# Reshaping an antibody Fv against a sodium:proton antiporter

The binder covers an exposed strand edge, a neighboring helix and nearby loops on a sodium:proton antiporter from Pseudomonadota. This surface mixes backbone hydrogen-bonding groups with hydrophobic and charged side chains.

Target sequence, possibly one domain of the protein: MRRVTAALGLTGRFVRALVLSAWQTVRVIFRASTDADRAPVPAFVRVRFAPMTETGAALLGCMVSLTPGTTTLDIDMGQHELLVHVLDRADIDGLVDGIRTDFEPGLLALFGTGEGA

Starting Fv: VH: QVQLKQSGAELVRPGASVKLSCKASGYTFTNSAFNWLKKRPGQGLEWIARIDIEDGEIYYNENFKDKATLTAEKSSSNVYMQLSSLTSEDSAVYFCARTYSPDIVVDGGNFQVWGTGTTVTVSS VL: DIVMTQSQKFMSTSGGDRVSITCKTSQNLGDGVAWFQQKPGQSPKLLIYSASYRHTGVSDRFTGSGSGTEFIFTISYAQSEDLADYFCHQDSDLPWTFGAGTKLELK

Structure prediction before any mutation:
Amino acid sequence: MRRVTAALGLTGRFVRALVLSAWQTVRVIFRASTDADRAPVPAFVRVRFAPMTETGAALLGCMVSLTPGTTTLDIDMGQHELLVHVLDRADIDGLVDGIRTDFEPGLLALFGTGEGA
Amino acid sequence: QVQLKQSGAELVRPGASVKLSCKASGYTFTNSAFNWLKKRPGQGLEWIARIDIEDGEIYYNENFKDKATLTAEKSSSNVYMQLSSLTSEDSAVYFCARTYSPDIVVDGGNFQVWGTGTTVTVSS
Amino acid sequence: DIVMTQSQKFMSTSGGDRVSITCKTSQNLGDGVAWFQQKPGQSPKLLIYSASYRHTGVSDRFTGSGSGTEFIFTISYAQSEDLADYFCHQDSDLPWTFGAGTKLELK
């Protein structure tokens, strides 16, 4: 029962994130075609995630990479860290919030190992 | 961009207490840690303490353990530092500065976001 | 505690000259030193991180070098807007520590 609820919640959050990301992408394209000489400042971010199986971590990395402007470069299962490239460091708070609130809770319910410190 | 607004200047008497505030605007407050720092003229910055917002853990510099007390109010995105038993040595400009939670490491180092500073003057 | 030592408390410039500020550390920090600028009445501003990388928007007149226990911050063509306090910072261990600062003055 909890796994079904977690799967539904995760799916709903993922779909919402995809819709919001698609909308932001459309807005960025229109702004780039009209004006806005904006120079994003990229960043590399290491984000620790709660212990989960390799499958869970791989899905987390994929969800991050499907988010516009972020790309998962590496998953360290020993340290439970994602290495993420962010095109605009102004988006780092959004990246972390997405992991903590939109992706990680459902993934922990499905793939959590219970070994958190 | 992240901005930190600090409370206004304080003129206080020796032995009193003062409470300084730092308001973060427009962000996920719980992904942050907030630091307080002291700057006296002719001296370097001293790190006082850090409060991690997610779990409420506070780390004090040993030299400030009996002087400073940090609190936070999540609902208003405010961080507070109370300074007690004020002496002339406590006259300084006090800054708050944001860092990310320890679970998050960003290239470019710490202390990229600073508050405006609050001057505390302890008159004798 | 990691001690950050800036032996030069004051530096003078006539404008257009090269200014170098040294920071020595009590233990090996690799490249874990940052440099900040602080003008009177303002908050500190990050200039250099990881010993040698300029923060975004920082003029290429500012450079950093060194590793281990000795770090150098250089302004290649000092200008009037560069009159400020400059200090090094380590983020390797708590408590975070800072150099005492070097004030750049007009001669």
């Amino acid at each position: 029962m909890r796994r079904v609820t977690a799967a539904l919640g995760l799916t709903g959050r993922f779909v919402r994130a995809l819709v919001l990301s698609a909308w932001q992408t459309v807005r960025v394209i229109f702004r780039a075609s009209t004006d806005a000489d904006r120079a994003p400042v990229p960043a590399f971010v290491r984000v620790r995630f709660a212990p989960m199986t390799e499958t869970g971590a791989a899905l987390l990395g994929c969800m991050v990479s499907l988010t516009p402007g972020t790309t998962t470069l590496d998953i360290d299962m020993g340290q439970h860290e994602l290495l993420v490239h962010v095109l605009d460091r102004a988006d780092i708070d959004g990246l972390v919030d997405g992991i903590r609130t939109d992706f990680e809770p459902g993934l922990l319910a499905l793939f959590g190992t219970g070994e958190g410190a | 961009q992240v901005q930190l607004k600090q409370s206004g200047a304080e003129l206080v008497r020796p032995g009193a207490s003062v409470k300084l505030s730092c308001k973060a605007s427009g962000y996920t407050f719980t992904n942050s840690a907030f630091n307080w720092l002291k700057k006296r003229p002719g001296q370097g910055l001293e790190w006082i303490a850090r409060i991690d917002i997610e779990d409420g853990e506070i780390y004090y510099n040993e030299n400030f353990k009996d002087k400073a007390t940090l609190t936070a109010e999540k609902s208003s995105s405010n961080v507070y530092m109370q300074l007690s038993s004020l002496t002339s040595e406590d006259s300084a400009v006090y800054f708050c500065a944001r860092t990310y939670s320890p679970d998050i490491v960003v290239d470019g180092g710490n202390f990229q976001v600073w508050g405006t500073g609050t001057t505390v003057t302890v008159s004798s | 505690d990691i001690v950050m030592t800036q032996s030069q408390k004051f530096m003078s410039t006539s404008g257009g000259d090269r200014v170098s500020i040294t920071c020595k550390t009590s233990q090996n920090l690799g490249d874990g030193v940052a440099w900040f600028q602080q003008k009177p009445g303002q908050s500190p501003k990050l200039l250099i991180y990881s010993a040698s990388y300029r923060h975004t928007g920082v003029s290429d007149r500012f450079t950093g070098s060194g590793s281990g226990t000795e770090f150098i911050f250089t302004i290649s063509y000092a200008q009037s807007e560069d009159l400020a306090d400059y200090f090094c910072h380590q983020d390797s261990d708590l408590p975070w520590t800072f150099g005492a600062g070097t004030k750049l003055e007009l001669k």

Binder residues carry H: for the heavy chain or L: for the light chain, and unprefixed residues belong to the target. Numbering is sequential along each chain and follows no antibody scheme. All structures are computed, and each effect comes from comparing predicted interfaces rather than from measurement. Every variant is built on the current lead, the best design so far.

## The CDR-H3 backbone along the target strand

At the start, H:Asp103, H:Val105 and H:Asp107 pair backbone to backbone with Arg48, Arg46 and Phe44, respectively.

Is combining H:p.Asp103Gly, H:p.Val106Thr and H:p.Asp107Ala predicted to be deleterious to binding?

Result: Yes, severely deleterious. In the current lead, H:Asp103 rests against Arg48, H:Val106 against Val45 and Ile92, and H:Asp107 against Phe44 while forming a salt bridge with Arg89. The variant cannot be placed reliably, so its contacts are unknown. A polar threonine in a hydrophobic spot and the removal of two acids near arginines are both plausible costs.

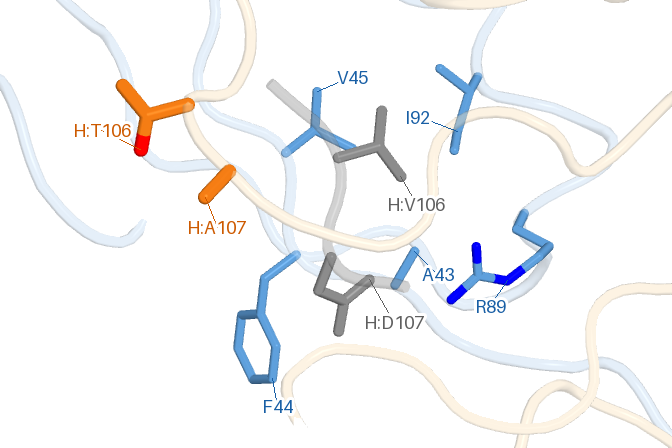
H:p.Asp107Ala and H:p.Val106Thr, overlaid on the earlier pose near Phe44, Val45, Arg89 and Ile92, with old side chains gray, new ones orange and target residues blue. These views use one predicted model apiece and draw its polar contacts as dashes; the text follows the consensus of the predictions, so the two can differ.

Do H:p.Tyr27Lys, H:p.Asp103Glu and L:p.Thr56Ser make the modelled binder stickier?

Result: No, less sticky. Beforehand, H:Tyr27 grazes Asp93, H:Asp103 pairs with Arg48 and L:Thr56 leans on Val41. Glutamate keeps the charge, while serine lacks a methyl group that may suit Val41. With no dependable pose for the variant, the cause stays open.

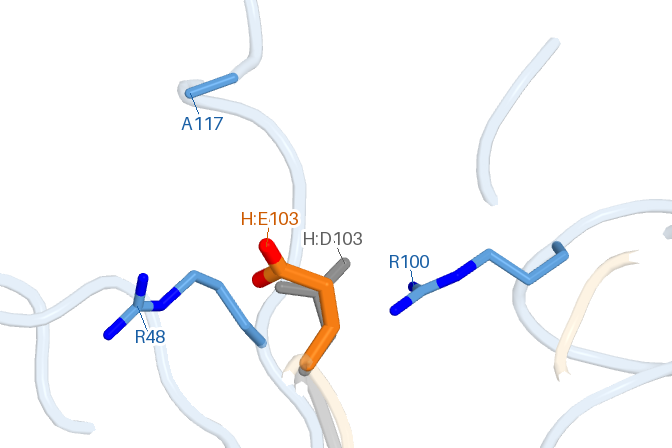
H:p.Asp103Glu beside Arg48 and Arg100.

Should the variant with H:p.Asp103Asn, H:p.Asp107His and L:p.His55Tyr be considered a predicted downgrade?

Result: Yes, a downgrade. The heavy-chain swaps remove acids beside Arg48 and Arg89, whereas L:His55 has no stable contact to lose. A poorer charge match is possible, but the new binding geometry is uncertain.

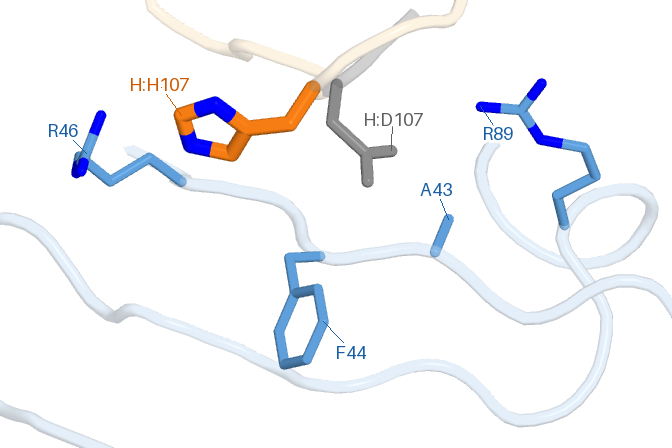
H:p.Asp107His with Phe44, Arg46 and Arg89.

Are H:p.Tyr27Phe, H:p.Val105Lys and H:p.Gly109Leu together deleterious to predicted binding?

Result: No, they are highly advantageous, and all three enter the current lead. H:Lys105 keeps the backbone bond to Arg46, lies against that residue and forms a salt bridge with Glu81, despite the like charge of nearby Arg48. H:Leu109 meets Arg89 where glycine makes no lasting contact, and H:Phe27 grazes Asp93 as tyrosine does.

Elsewhere, H:Asn31 gains a hydrogen bond to Asp97 and L:Tyr49 contacts Arg89, while H:Asp107 loses its salt bridge. The longer CDR-H3 side chains probably help by covering more target surface, though no swap is tested alone.

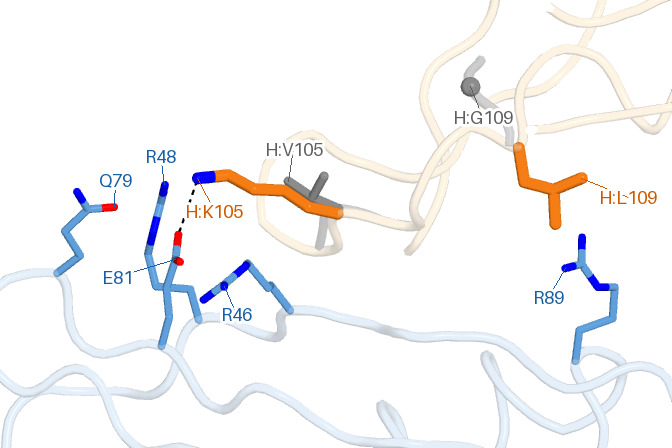
H:p.Val105Lys and H:p.Gly109Leu among Arg46, Arg48, Glu81 and Arg89.

## The helix face and its surroundings

Is the binder expected to be stickier with H:p.Arg98Pro, L:p.Arg54Glu and L:p.His55Tyr?

Result: No, far less sticky. In the current lead, H:Arg98 forms a salt bridge with Asp93, L:His55 brushes Val41 and Arg89, and L:Arg54 has no regular target partner. No reliable pose emerges afterward. Proline cannot supply that bridge and restricts the backbone at the base of CDR-H3, making it a reasonable suspect.

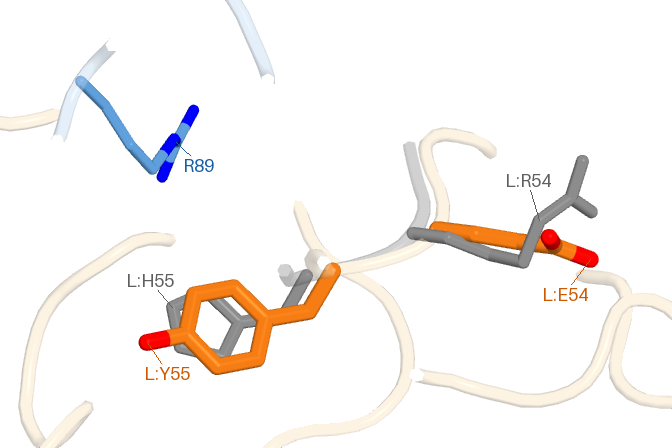
L:p.His55Tyr and L:p.Arg54Glu, overlaid on the earlier pose with Arg89.

Do H:p.Arg98Lys, H:p.Tyr100Val and H:p.Asp103Arg amount to a computed downgrade?

Result: Yes, a large downgrade. H:Lys98 still bridges to Asp93, and H:Val100 still touches Ile92. H:Arg103 keeps the backbone pairing but trades a salt bridge with Arg48 for one with Glu104, bringing positive charge close to Arg48 and Arg100.

Other residues gain contacts with Arg100 and Val96, but H:Asn31 loses its bond to Asp93, H:Lys105 its packing against Arg46, and H:Val106 its contact with Ile92. Repulsion and these losses may outweigh the gains.

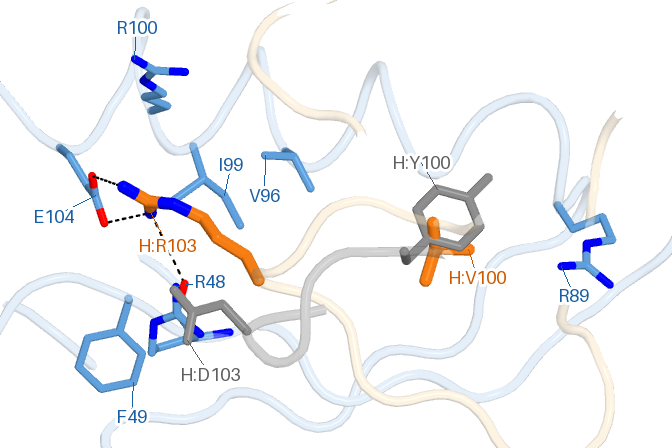
H:p.Asp103Arg and H:p.Tyr100Val with Arg48, Val96, Arg100 and Glu104.

## CDR-H3 side chains across the strand and helix

Is the pair H:p.Asp107Leu and H:p.Gly108Asn deleterious to modelled binding?

Result: Yes, strongly deleterious. H:Asp107 only skims Phe44 in the current lead, whereas H:Leu107 sits against it and bonds to its backbone. H:Asn108, like the glycine, finds no stable partner, and H:Leu109 loses Arg89. That loss suggests an unfavorable loop adjustment, although the contacts hardly explain so large a drop.

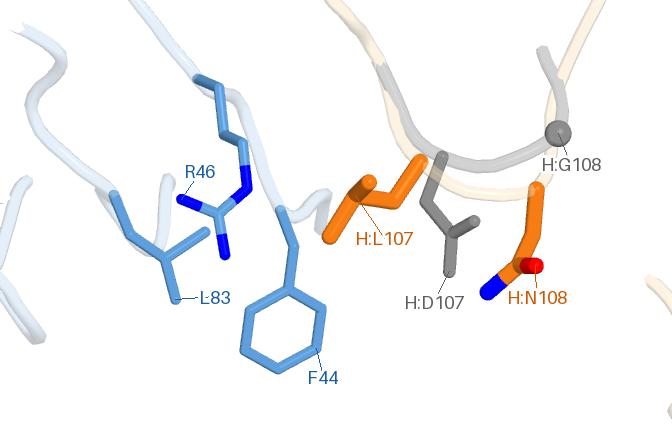
H:p.Asp107Leu and H:p.Gly108Asn near Phe44, Arg46 and Leu83.

Do H:p.Asp103Asn, H:p.Ile104Tyr and L:p.Arg54Gly make for a stickier binder in the prediction?

Result: No, a much less sticky one. The swaps remove the charge that H:Asp103 offers Arg48 and replace H:Ile104, which nestles against Val96, with a bulky ring. L:Arg54 has no steady hold on the target. Crowding at the helix is conceivable, but the variant's placement is too uncertain to show it.

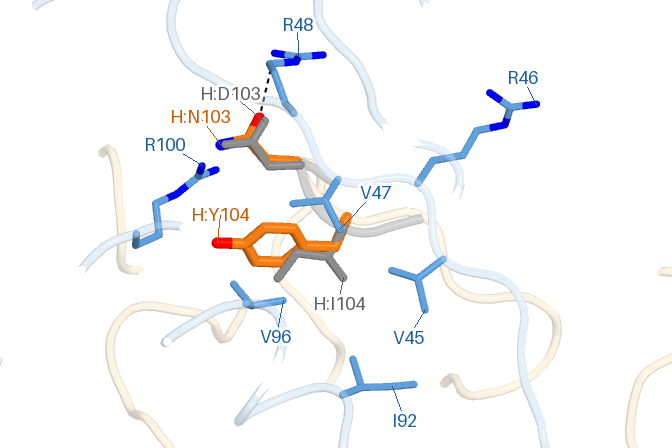
H:p.Ile104Tyr and H:p.Asp103Asn with Val47, Arg48, Val96 and Arg100.

Should H:p.Asp103Gly, H:p.Asp107Leu and H:p.Phe111Glu count as a predicted downgrade from the current lead?

Result: No, an upgrade, and all three are carried forward. H:Gly103 gives up the side-chain contacts with Arg48 but keeps the backbone bond. H:Leu107 turns a glancing contact into backbone pairing with Phe44 and packing against Phe44 and Arg46. H:Glu111 just reaches Arg89, where phenylalanine has no lasting contact.

H:Thr28 gains a backbone hydrogen bond with Asp93 and H:Glu54 a salt bridge with Arg100, while H:Lys105 and L:Tyr49 lose their packing against Arg46 and Arg89, respectively. Both H:Gly103 and H:Leu107 also occur in much poorer variants, so their value seems to depend on their company. H:Glu111 may restore some useful negative charge.

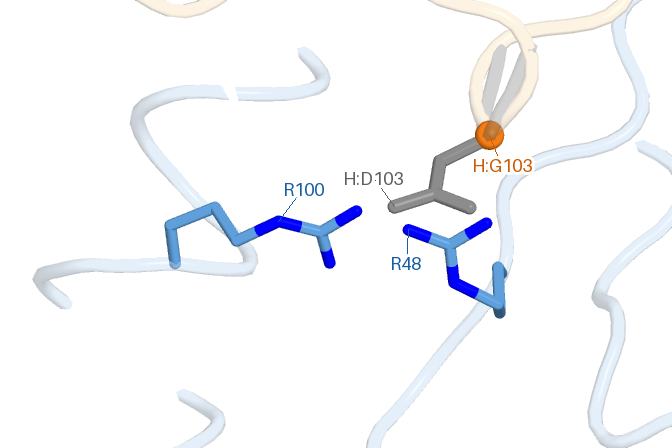
H:p.Asp103Gly beside Arg48 and Arg100.

Are H:p.Lys105Arg and H:p.Glu111Ala computed to be deleterious to binding?

Result: Yes, highly deleterious. H:Arg105 retains the backbone bond and the Glu81 bridge but presses against the like-charged Arg46. H:Ala111 loses the light touch on Arg89, the binder shifts, and H:Thr28 loses its backbone bond with Asp93. Together the swaps may worsen the charge match with this arginine-rich surface.

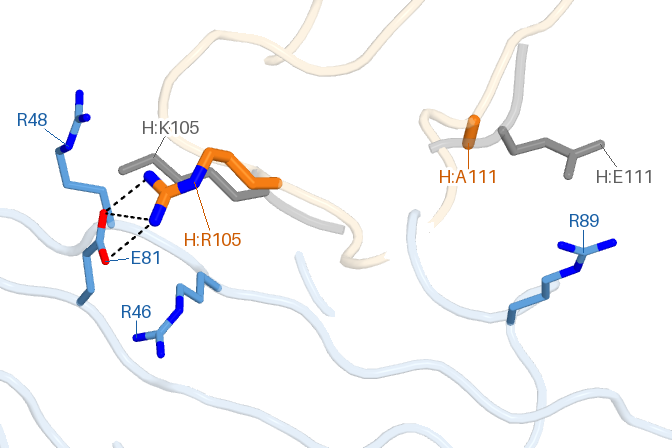
H:p.Lys105Arg and H:p.Glu111Ala with Arg46, Glu81 and Arg89.

Is the Fv predicted to be stickier with H:p.Tyr100Glu, H:p.Leu107Phe and H:p.Glu111Lys?

Result: No, far less sticky. A charge replaces the ring resting on Ile92, a larger side chain replaces the leucine against Phe44 and Arg46, and the acid near Arg89 turns positive. Any of these could hurt, and there is no trustworthy pose to distinguish them.

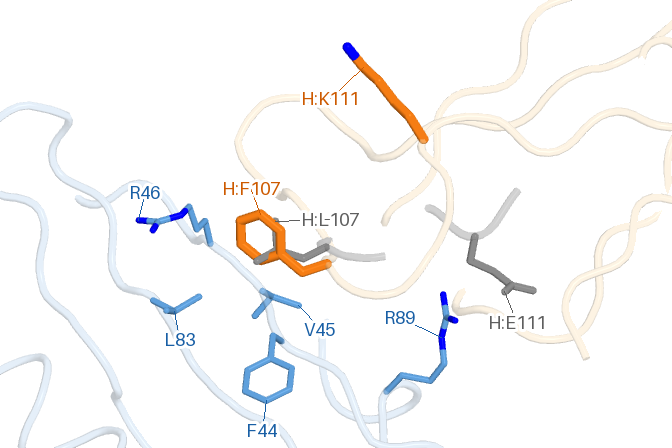
H:p.Leu107Phe and H:p.Glu111Lys near Phe44, Arg46 and Arg89.

## The stretch from Val41 to Arg46

Would H:p.Pro102Lys with H:p.Gly108Asn be a downgrade in the prediction?

Result: No, an upgrade, and both join the current lead. H:Lys102 only brushes Arg48, as proline does. Unlike glycine, H:Asn108 hydrogen-bonds to the backbone of Pro42 and Phe44 and fits against Ala43 and Phe44. H:Leu109 gains Val41, while H:Lys105 loses its Glu81 bridge.

An amide suits exposed backbone because it both donates and accepts hydrogen bonds. Yet H:Leu107 with H:Asn108 fares badly in an earlier background, so the residues at H:102, H:103 or H:111 probably help the pair settle.

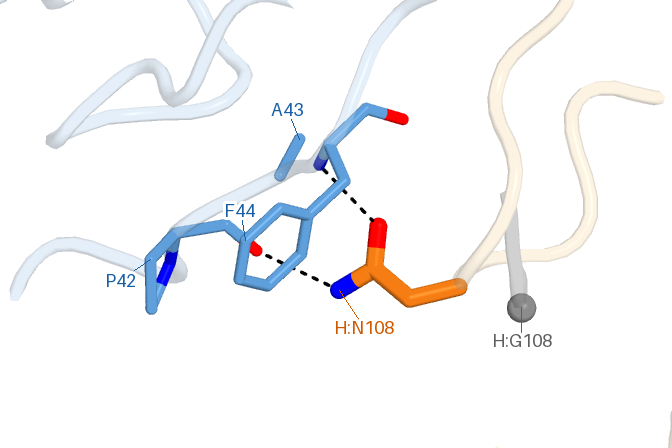
H:p.Gly108Asn with Pro42, Ala43 and Phe44.

Is the set H:p.Leu107Glu, H:p.Asn108Ile and H:p.Leu109Met expected to be deleterious to binding?

Result: Yes, deleterious. H:Glu107 keeps the Phe44 contacts and forms a salt bridge with Arg46, and H:Lys105 regains Glu81. However, H:Ile108 loses the asparagine's contacts, and H:Met109 loses the leucine's hold on Val41, Ala43 and Arg89. Added salt bridges apparently fail to replace that close fit.

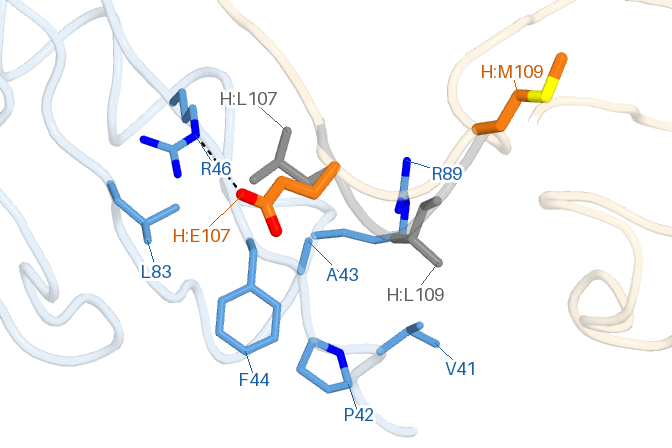
H:p.Leu107Glu and H:p.Leu109Met among Val41, Phe44, Arg46 and Arg89.

Do H:p.Tyr100Asn, H:p.Leu107Asn and H:p.Leu109Trp make the modelled Fv stickier?

Result: No, much less sticky. Small polar amides replace side chains that cover Ile92, Phe44 and Arg46, and tryptophan may be too large for the leucine's place by Val41, Ala43 and Arg89. These explanations are tentative because the variant has no well-defined position on the target.

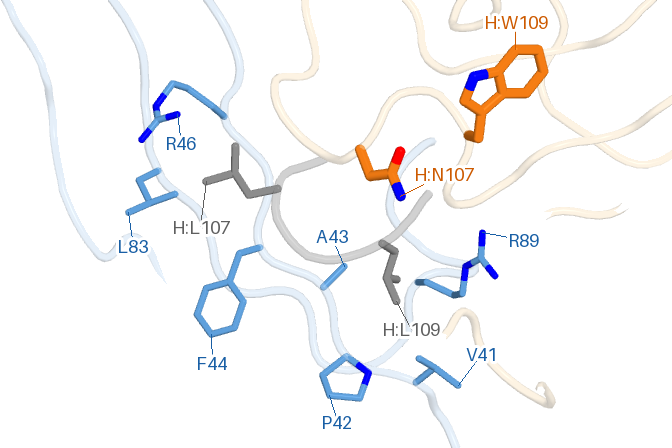
H:p.Leu107Asn and H:p.Leu109Trp, overlaid on the earlier pose near Val41, Phe44, Arg46 and Arg89.

Should the variant with H:p.Thr28Asn, H:p.Lys105Ile and H:p.Asn108Tyr be regarded as a computed downgrade?

Result: Yes, a downgrade. H:Asn28 preserves the contacts with Asp93 and Asp97, and H:Ile105 keeps the backbone bond to Arg46. H:Tyr108 touches Phe44 but loses Ala43 and the hydrogen bonds to the target backbone. H:Leu109 loses Val41, while H:Val106 regains Ile92. The missing amide is a likely cause, though it is not isolated.

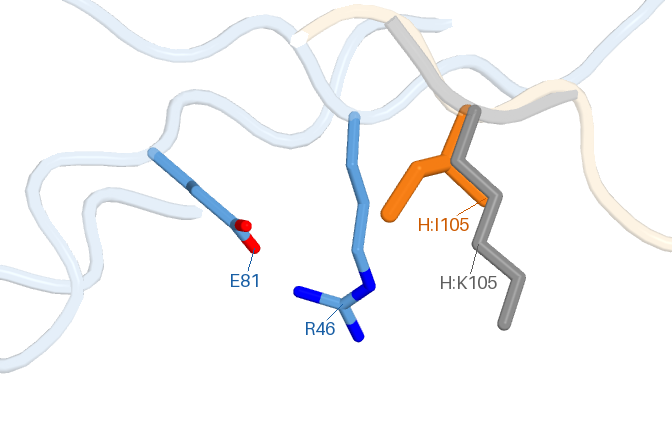
H:p.Lys105Ile beside Arg46 and Glu81.

## The whole interface

The best design carries H:p.Tyr27Phe, H:p.Pro102Lys, H:p.Asp103Gly, H:p.Val105Lys, H:p.Asp107Leu, H:p.Gly108Asn, H:p.Gly109Leu and H:p.Phe111Glu, with an unchanged light chain. Its interface is confidently modelled and is predicted to be far better than the starting one.

Final Fv: VH: QVQLKQSGAELVRPGASVKLSCKASGFTFTNSAFNWLKKRPGQGLEWIARIDIEDGEIYYNENFKDKATLTAEKSSSNVYMQLSSLTSEDSAVYFCARTYSKGIKVLNLNEQVWGTGTTVTVSS VL: DIVMTQSQKFMSTSGGDRVSITCKTSQNLGDGVAWFQQKPGQSPKLLIYSASYRHTGVSDRFTGSGSGTEFIFTISYAQSEDLADYFCHQDSDLPWTFGAGTKLELK

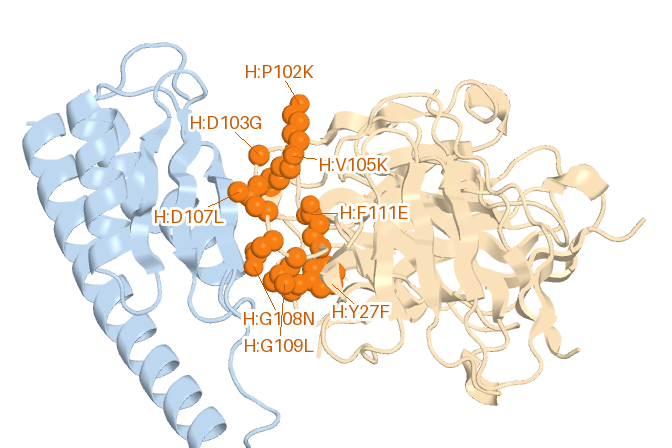
The final complex, with the target pale blue, the binder pale orange and side chains that differ from the start as orange spheres.

The predictions favor a CDR-H3 whose backbone pairs with Arg48, Arg46 and Phe44 through H:103, H:105 and H:107, here glycine, lysine and leucine. Next to that pairing, they favor a hydrogen-bonding amide at H:108 and leucine at H:109 against Val41, Ala43 and Arg89, with an acid nearby at H:111.

On the helix, the favored design keeps aromatic H:Tyr100 on Ile92 and aliphatic H:Ile104 on Val96. Polar H:Thr28 and H:Asn31 bond to Asp93 and Asp97, while H:Arg98 and H:Glu54 supply opposite charges for Asp93 and Arg100.

The predictions disfavor variants with positive charge at H:103 or H:111, proline at H:98, small or acidic residues at H:100, or aromatic bulk at H:104 and H:107 through H:109. All these preferences come from combined swaps, so each is best judged together with the rest of the loop.